Changing a nanobody against a bacterial UspA domain

The target was a bacterial UspA domain-containing protein: MIKIKKILVPTDLREQSLAGIKYAISLAREHGAEVLVLHVVDEAATTKAGMVPPEEEMLFPREWAPIGEVSRRFIDIELKERRLDLYGLIYGHFEAQEIRSVKVTLLVELGDVAEEIVSAATEQRCDLIVMASQGKGWLARMISGSMSEEVARKAPCPVLTIQPSAVVQDNGRWIQARSLVERGAVSHA

The starting binder was a nanobody, numbered sequentially along its chain: QVQLVESGGGSVQPGGSLRLSCVVSGYTSSIKDFGWFRQVPGKGLEWVSGIIVEYGATYYADSVKGRFTISQDNAKNTVYLQMNSLKPEDTAMYYCAAFPERMTINGDGDYWGKGTQVTVSS

Here is the predicted structure of the unmutated complex.
């Protein structure tokens, strides 16, 4: 039997990905495990969308710095911003009691989404990958497409793909209950 | 042991300015970023600005770009947030945070101040 001590949860930073994070935190609490929440900045989409700035968008003339150095700084800033977005996502949607009981590590990586998920699970020695999302984000497309098969084939551990209805019977209600507890309106033991 | 203490909050009229200070004690080389966050009661935590320690690059949330400036003074172990052209929607509790290479919740390495209140009203 695989002992669950470290769970990896990919997120595309959309609210719909919270179902997977919620499920992973619940499992982690039961097993005394920790959770790694991973966001991947898709390198292919970033390159096509001009994350590496064209010459006219650079902050200073190219002759003052190598293009590789300027691109690295823009990428580094992007990753830092996404890391803060991830922090805000977690703190904005989870009860303090719920978060307080589980160690959560926030990771942001640049690369191919499927490859970075597998790499993070390997490097961090994760025991389980949990994926759940719905809607239009890249995570939802990956779960419904061939990438979920790629991750499952290459992963160093089991991959659990969860339908959102199985995680949260009423996703809006779950979010509302957490919001009410944070504001001190409703308390449940 | 890293400790962060914010100061400089207060009440100001719309269009006014405030400068927040975050004094860092117990600083270690493991800290890679500093950031400012804010929280309005009943709403989630919102990041405001960050600074990368290694080369001083700064970044800002869209809602504050052009109005707020983050900076650091290594000689004083202090991170600042200069807030200009303040609006009522900037009213919040402001927190300073320090992050290692990896951010964790309920783990080692993330450090938070207790916050300083900023109120923007007539």
């Amino acid at each position: 039997m695989i002992k669950i001590k470290k769970i990896l949860v990919p997120t595309d930073l959309r609210e719909q990905s919270l179902a997977g994070i919620k499920y992973a935190i619940s499992l982690a609490r039961e097993h005394g495990a920790e959770v790694l929440v991973l966001h991947v900045v898709d390198e292919a989409a970033t390159t096509k969308a001009g994350m590496v700035p064209p010459e006219e968008e650079m902050l200073f003339p190219r002759e003052w710095a190598p293009i590789g150095e300027v691109s690295r700084r823009f990428i580094d800033i992007e990753l830092k911003e996404r890391r803060l977005d991830l922090y805000g996502l977690i703190y904005g949607h989870f009860e303090a009691q719920e978060i307080r009981s589980v160690k959560v590590t926030l990771l942001v990586e640049l690369g191919d989404v499927a490859e970075e998920i597998v790499s993070a699970a390997t490097e961090q020695r994760c025991d389980l990958i949990v994926m759940a999302s719905q809607g239009k984000g890249w995570l939802a497309r990956m779960i419904s497409g061939s990438m979920s098969e790629e991750v499952a084939r290459k992963a160093p551990c089991p991959v659990l793909t969860i339908q959102p209805s199985a995680v949260v019977q009423d996703n809006g209600r779950w979010i509302q209950a957490r919001s009410l507890v944070e504001r001190g309106a409703v308390s449940h033991a | 042991q890293v400790q962060l203490v914010e100061s400089g909050g207060g009440s100001v009229q719309p269009g006014g300015s405030l400068r927040l200070s975050c004094v860092v004690s117990g600083y270690t080389s493991s800290i890679k970023d500093f950031g400012w966050f804010r929280q309005v009661p009943g709403k989630g935590l919102e990041w405001v600005s960050g600074i990368i320690v290694e080369y001083g690059a700064t970044y800002y949330a869209d809602s504050v770009k052009g109005r707020f400036t983050i900076s650091q003074d290594n000689a004083k172990n202090t991170v600042y947030l200069q807030m200009n052209s303040l609006k009522p929607e900037d009213t919040a509790m402001y927190y300073c945070a320090a992050f290692p290479e990896r951010m964790t919740i309920n783990g080692d390495g993330d450090y938070w101040g207790k916050g300083t209140q900023v109120t923007v009203s007539s």

The site comprised the target's helical stretch from R73 to G92, the loop following I99, and the strand from V104 to L106. All structures and binding outcomes came from a prediction model, not from measurement. Each candidate was built on the baseline, the best design up to that point, and compared with it.

We begin with D110N, in the binder's CDR3, where the aspartate only grazed target Y87. This was predicted to diminish binding sharply, and the model found no reliable pose. The negative charge may have mattered, though so faint a contact does not explain the loss.

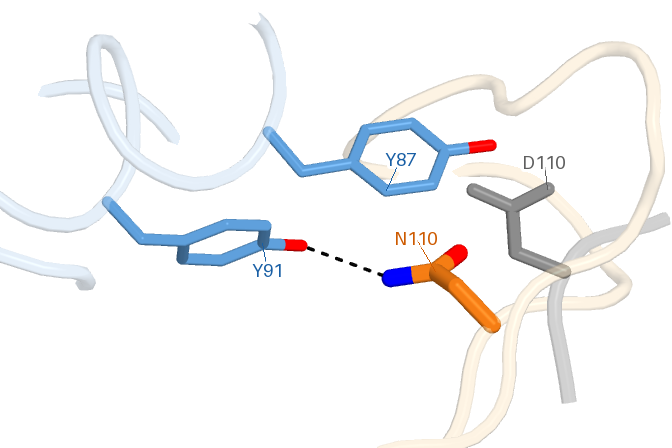
D110N near target Y87 and Y91, with the old side chain gray, the new one orange and target residues blue. Dashes in these pictures mark polar contacts in a single prediction; a bond that most other predictions lack is treated as absent in the text.

The next candidate combined Y55H and I105W. In CDR2, Y55 lay against target R73 and hydrogen-bonded to D76. In CDR3, I105 nestled among target I90, Y91 and I99 and paired its backbone with V104. The candidate was far inferior by the score, with no dependable pose. Tryptophan may have been too bulky, but either change could have been responsible.

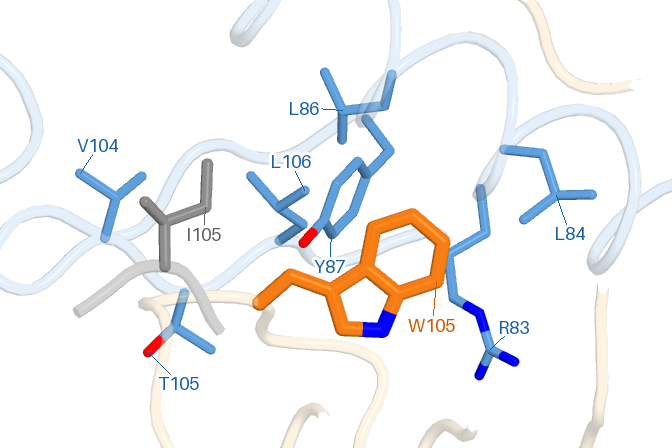
I105W laid onto the earlier pose, with target Y87, V104 and L106.

N106G removed a CDR3 side chain that hydrogen-bonded to the target backbone at I99, R100 and V102. It was expected to reduce affinity. Glycine merely brushed I99 and R100, and the binder shifted, suggesting that the asparagine had anchored it to this loop.

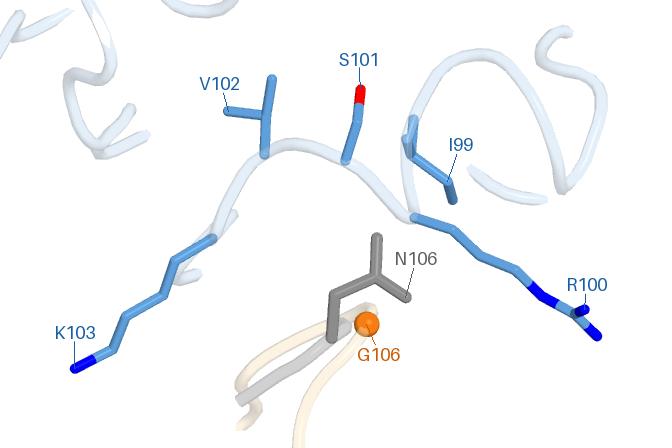
N106G beside the target loop from I99 to K103.

R102I came together with D110E, both in CDR3. R102 rested on target T105 and L107 and hydrogen-bonded to Q124, while D110 skimmed Y87. The pair was predicted to boost binding and became the baseline. I102 made only light contact with the target strand, but E110 hydrogen-bonded to Y87. Glutamate's longer reach may have helped, although neither change was tested alone.

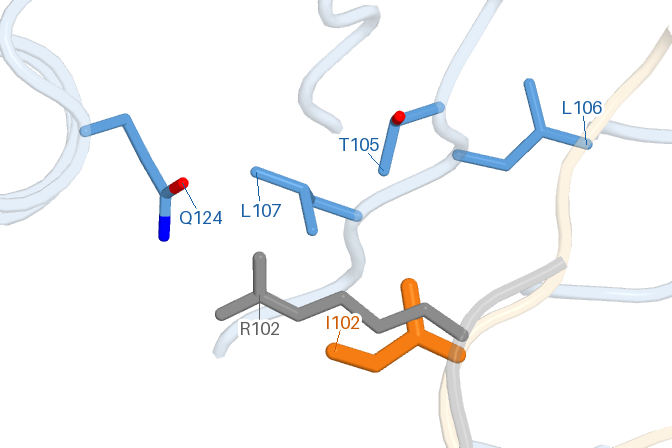
R102I with target T105, L106, L107 and Q124.

V53T altered a CDR2 residue with no steady hold on the target. The candidate was inferior by the score. Threonine made no lasting contact either, so the interface offered no clear explanation.

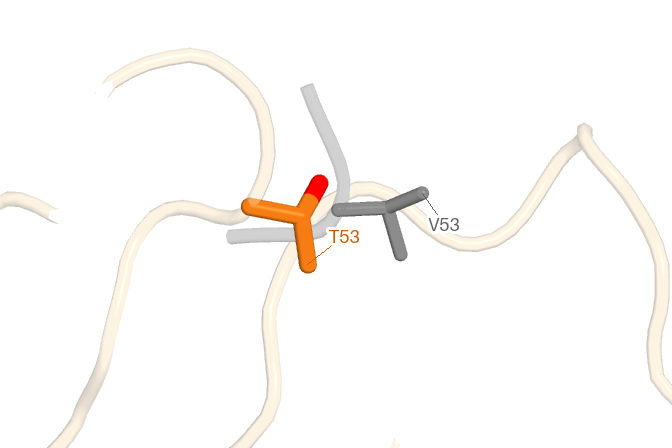
V53T, with no target residue near enough to draw.

Then came Y59L with E101Y. CDR2's Y59 spanned target I77, K80, E81 and L84, whereas CDR3's E101 hardly reached R83. Together they were expected to reduce affinity greatly. L59 kept only E81 and L84, and Y101 made a backbone hydrogen bond to R83. The pose moved, and binder W47 lost its bond to target D85. Leucine probably covered the helix less well, though E101Y may have contributed.

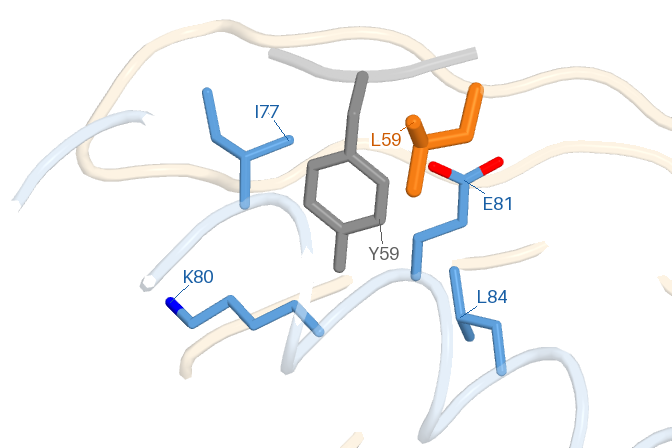
Y59L with target I77, K80, E81 and L84.

D33K reversed the charge of a CDR1 residue that formed a salt bridge with target K80. Predicted binding diminished drastically, and no trustworthy pose emerged. A lysine facing target K80 and nearby R83 presumably turned attraction into repulsion.

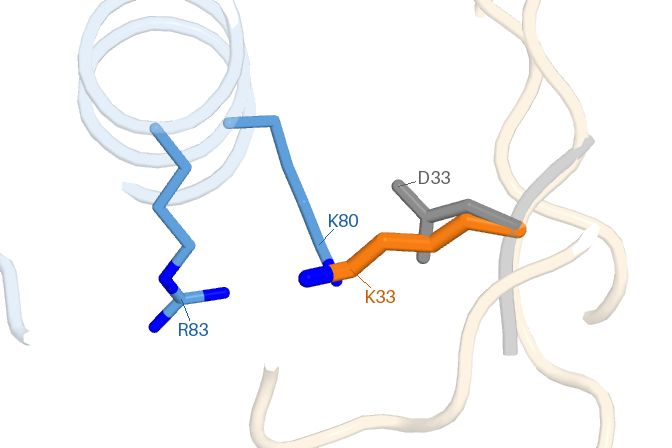
D33K laid onto the earlier pose, with target K80 and R83.

T104V swapped a hydroxyl for a methyl in CDR3, where the threonine leaned on target T105. The candidate was about level by the score and was not kept. Valine touched target K103 as well as T105, so the shared branched shape apparently sufficed.

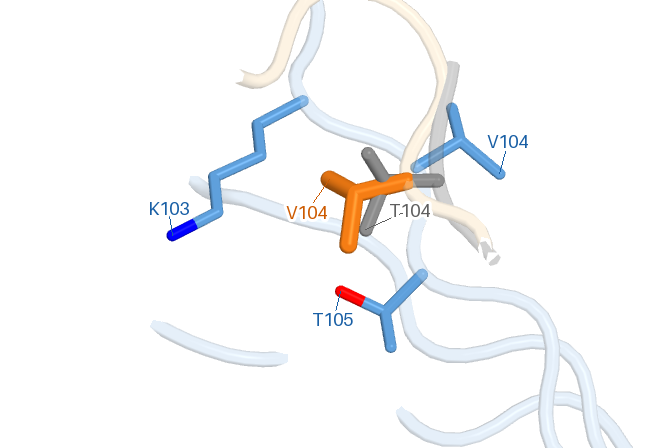
T104V along target K103, V104 and T105.

F99M and E110R changed two CDR3 neighbours of target Y87: F99 pressed against it and E110 hydrogen-bonded to it. This candidate was far inferior by the score and could not be placed with confidence. Losing the aromatic ring, reversing the charge, or both might have been the cause.

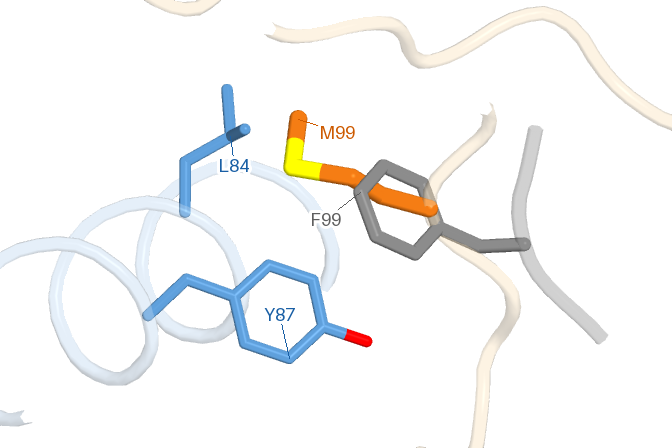
F99M with target L84 and Y87.

Another CDR3 pair was I102T with N106S. I102 lightly touched target T105 through L107, and N106 bonded to the backbone of I99 and V102. The pair was predicted to diminish binding. T102 still grazed the strand, while S106 bonded to the target backbone from V102 to V104. Serine may have been too short to reach I99, but its effect was not isolated.

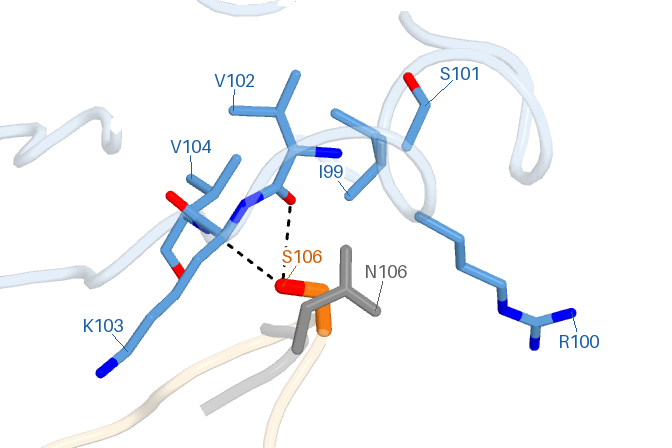
N106S beside target I99 through V104.

Y55F removed the hydroxyl from the CDR2 tyrosine that met target R73 and bonded to D76. It was expected to reduce affinity. Phenylalanine lost that bond and scarcely touched R73, so the hydroxyl probably held the ring against the helix.

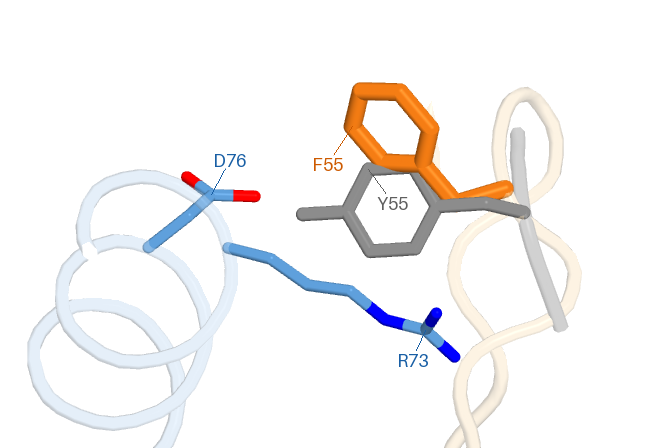
Y55F with target R73 and D76.

The following candidate carried K32E, Y59L and I105F. CDR1's K32 had no steady contact, Y59 covered the target helix, and I105 sat among target I90, Y91 and I99. It was greatly inferior by the score. In a shifted pose, E32 formed salt bridges with target K80 and R83, but binder D33 lost K80. L59 retained only E81, and F105 just brushed target V104. The lost packing plausibly outweighed the new charge pairs.

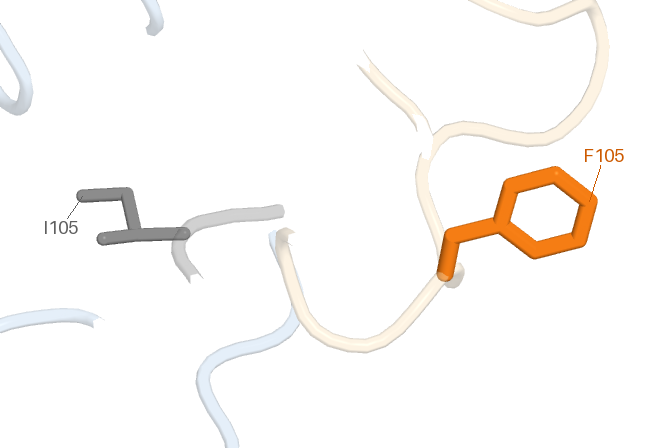
I105F, with the old binder laid onto the new pose and no target residue near enough to draw.

I105T put a smaller, polar residue into that hydrophobic patch of target I90, Y91 and I99. This was predicted to diminish binding steeply. Threonine kept the backbone pairing with target V104 and added a hydrogen bond there, but lost I90. Neighbouring binder N106 also lost its bonds to the target loop. Isoleucine's nonpolar bulk seemed to seat this whole segment.

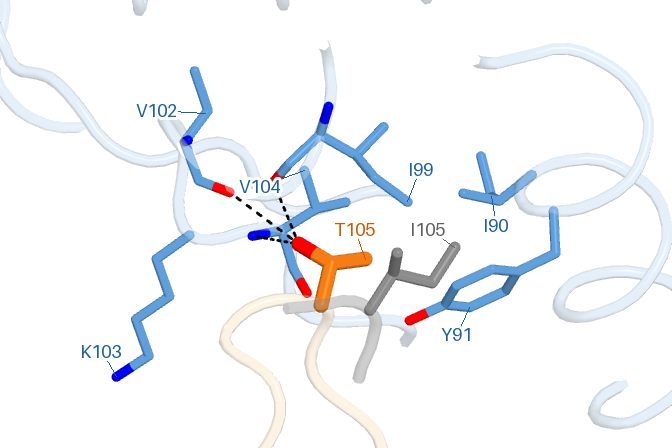
I105T with target I90, Y91, I99 and V104.

K32S, M103G and Y111H arrived together. Neither K32 nor CDR3's Y111 steadily touched the target, while CDR3's M103 lay across target R83, L84 and Y87 and paired its backbone with L106. The trio was expected to enhance affinity and became the baseline. S32 hydrogen-bonded to target K80, G103 kept only the backbone pairing, and H111 made no lasting contact. Binder D33 gained a salt bridge to R83, and F99 reached L84. Removing a positive charge near K80 may have helped, but no single change could be credited.

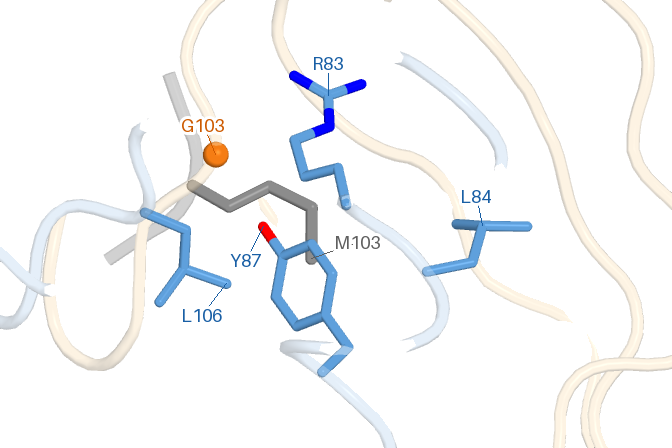
M103G with target R83, L84, Y87 and L106.

P100T replaced a CDR3 proline whose backbone hydrogen-bonded to target R83. The candidate was superior by the score and became the baseline. Threonine preserved that bond, while binder I52 and A57 gained contact with target I77, and I105 with V104. Freeing the backbone from proline's ring perhaps let the loops settle more closely.

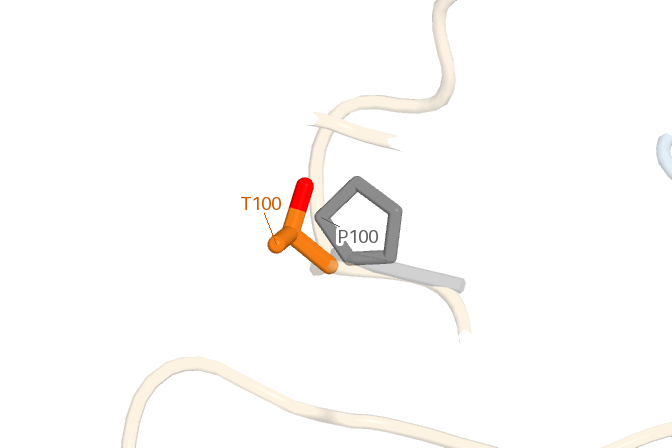
P100T, with no target residue near enough to draw.

That was the best design overall, carrying K32S, P100T, R102I, M103G, D110E and Y111H. It had a confidently modelled interface and was far superior to the start by the score.

Its sequence was: QVQLVESGGGSVQPGGSLRLSCVVSGYTSSISDFGWFRQVPGKGLEWVSGIIVEYGATYYADSVKGRFTISQDNAKNTVYLQMNSLKPEDTAMYYCAAFTEIGTINGDGEHWGKGTQVTVSS

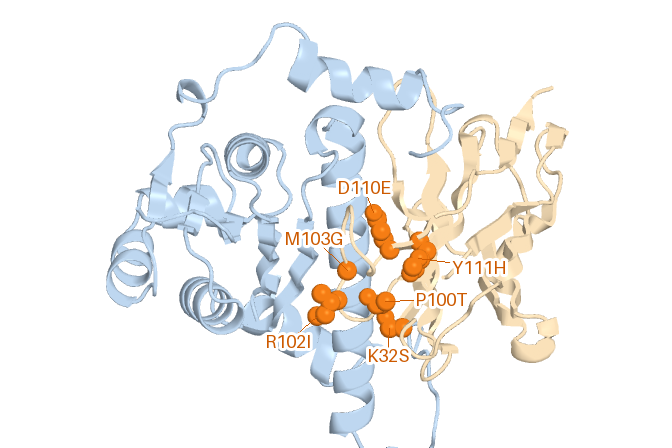
The final complex, with the target pale blue, the binder pale orange and changed side chains as orange spheres.

So what did this target want? Along its helix, the predictions favored an acid at binder position 33, facing K80 and R83, and a tyrosine at 55, offering its hydroxyl to D76. They also favored aromatics at 59 and 99 and glutamate at 110, though that evidence came from combined changes. Framework F37, L45, W47 and W112 supplied further packing but were never varied.

Along the target's strand and loop, the predictions favored backbone pairing through binder positions 103 and 105, isoleucine at 105 for the hydrophobic patch, and asparagine at 106. Position 103 could do without a side chain in the combination tried, 104 tolerated valine, and threonine outdid proline at 100. They argued against a positive charge at 33, losing the hydroxyl at 55 or the acid at 110, shortening 106, and placing a small polar residue, or probably a bulky aromatic, at 105.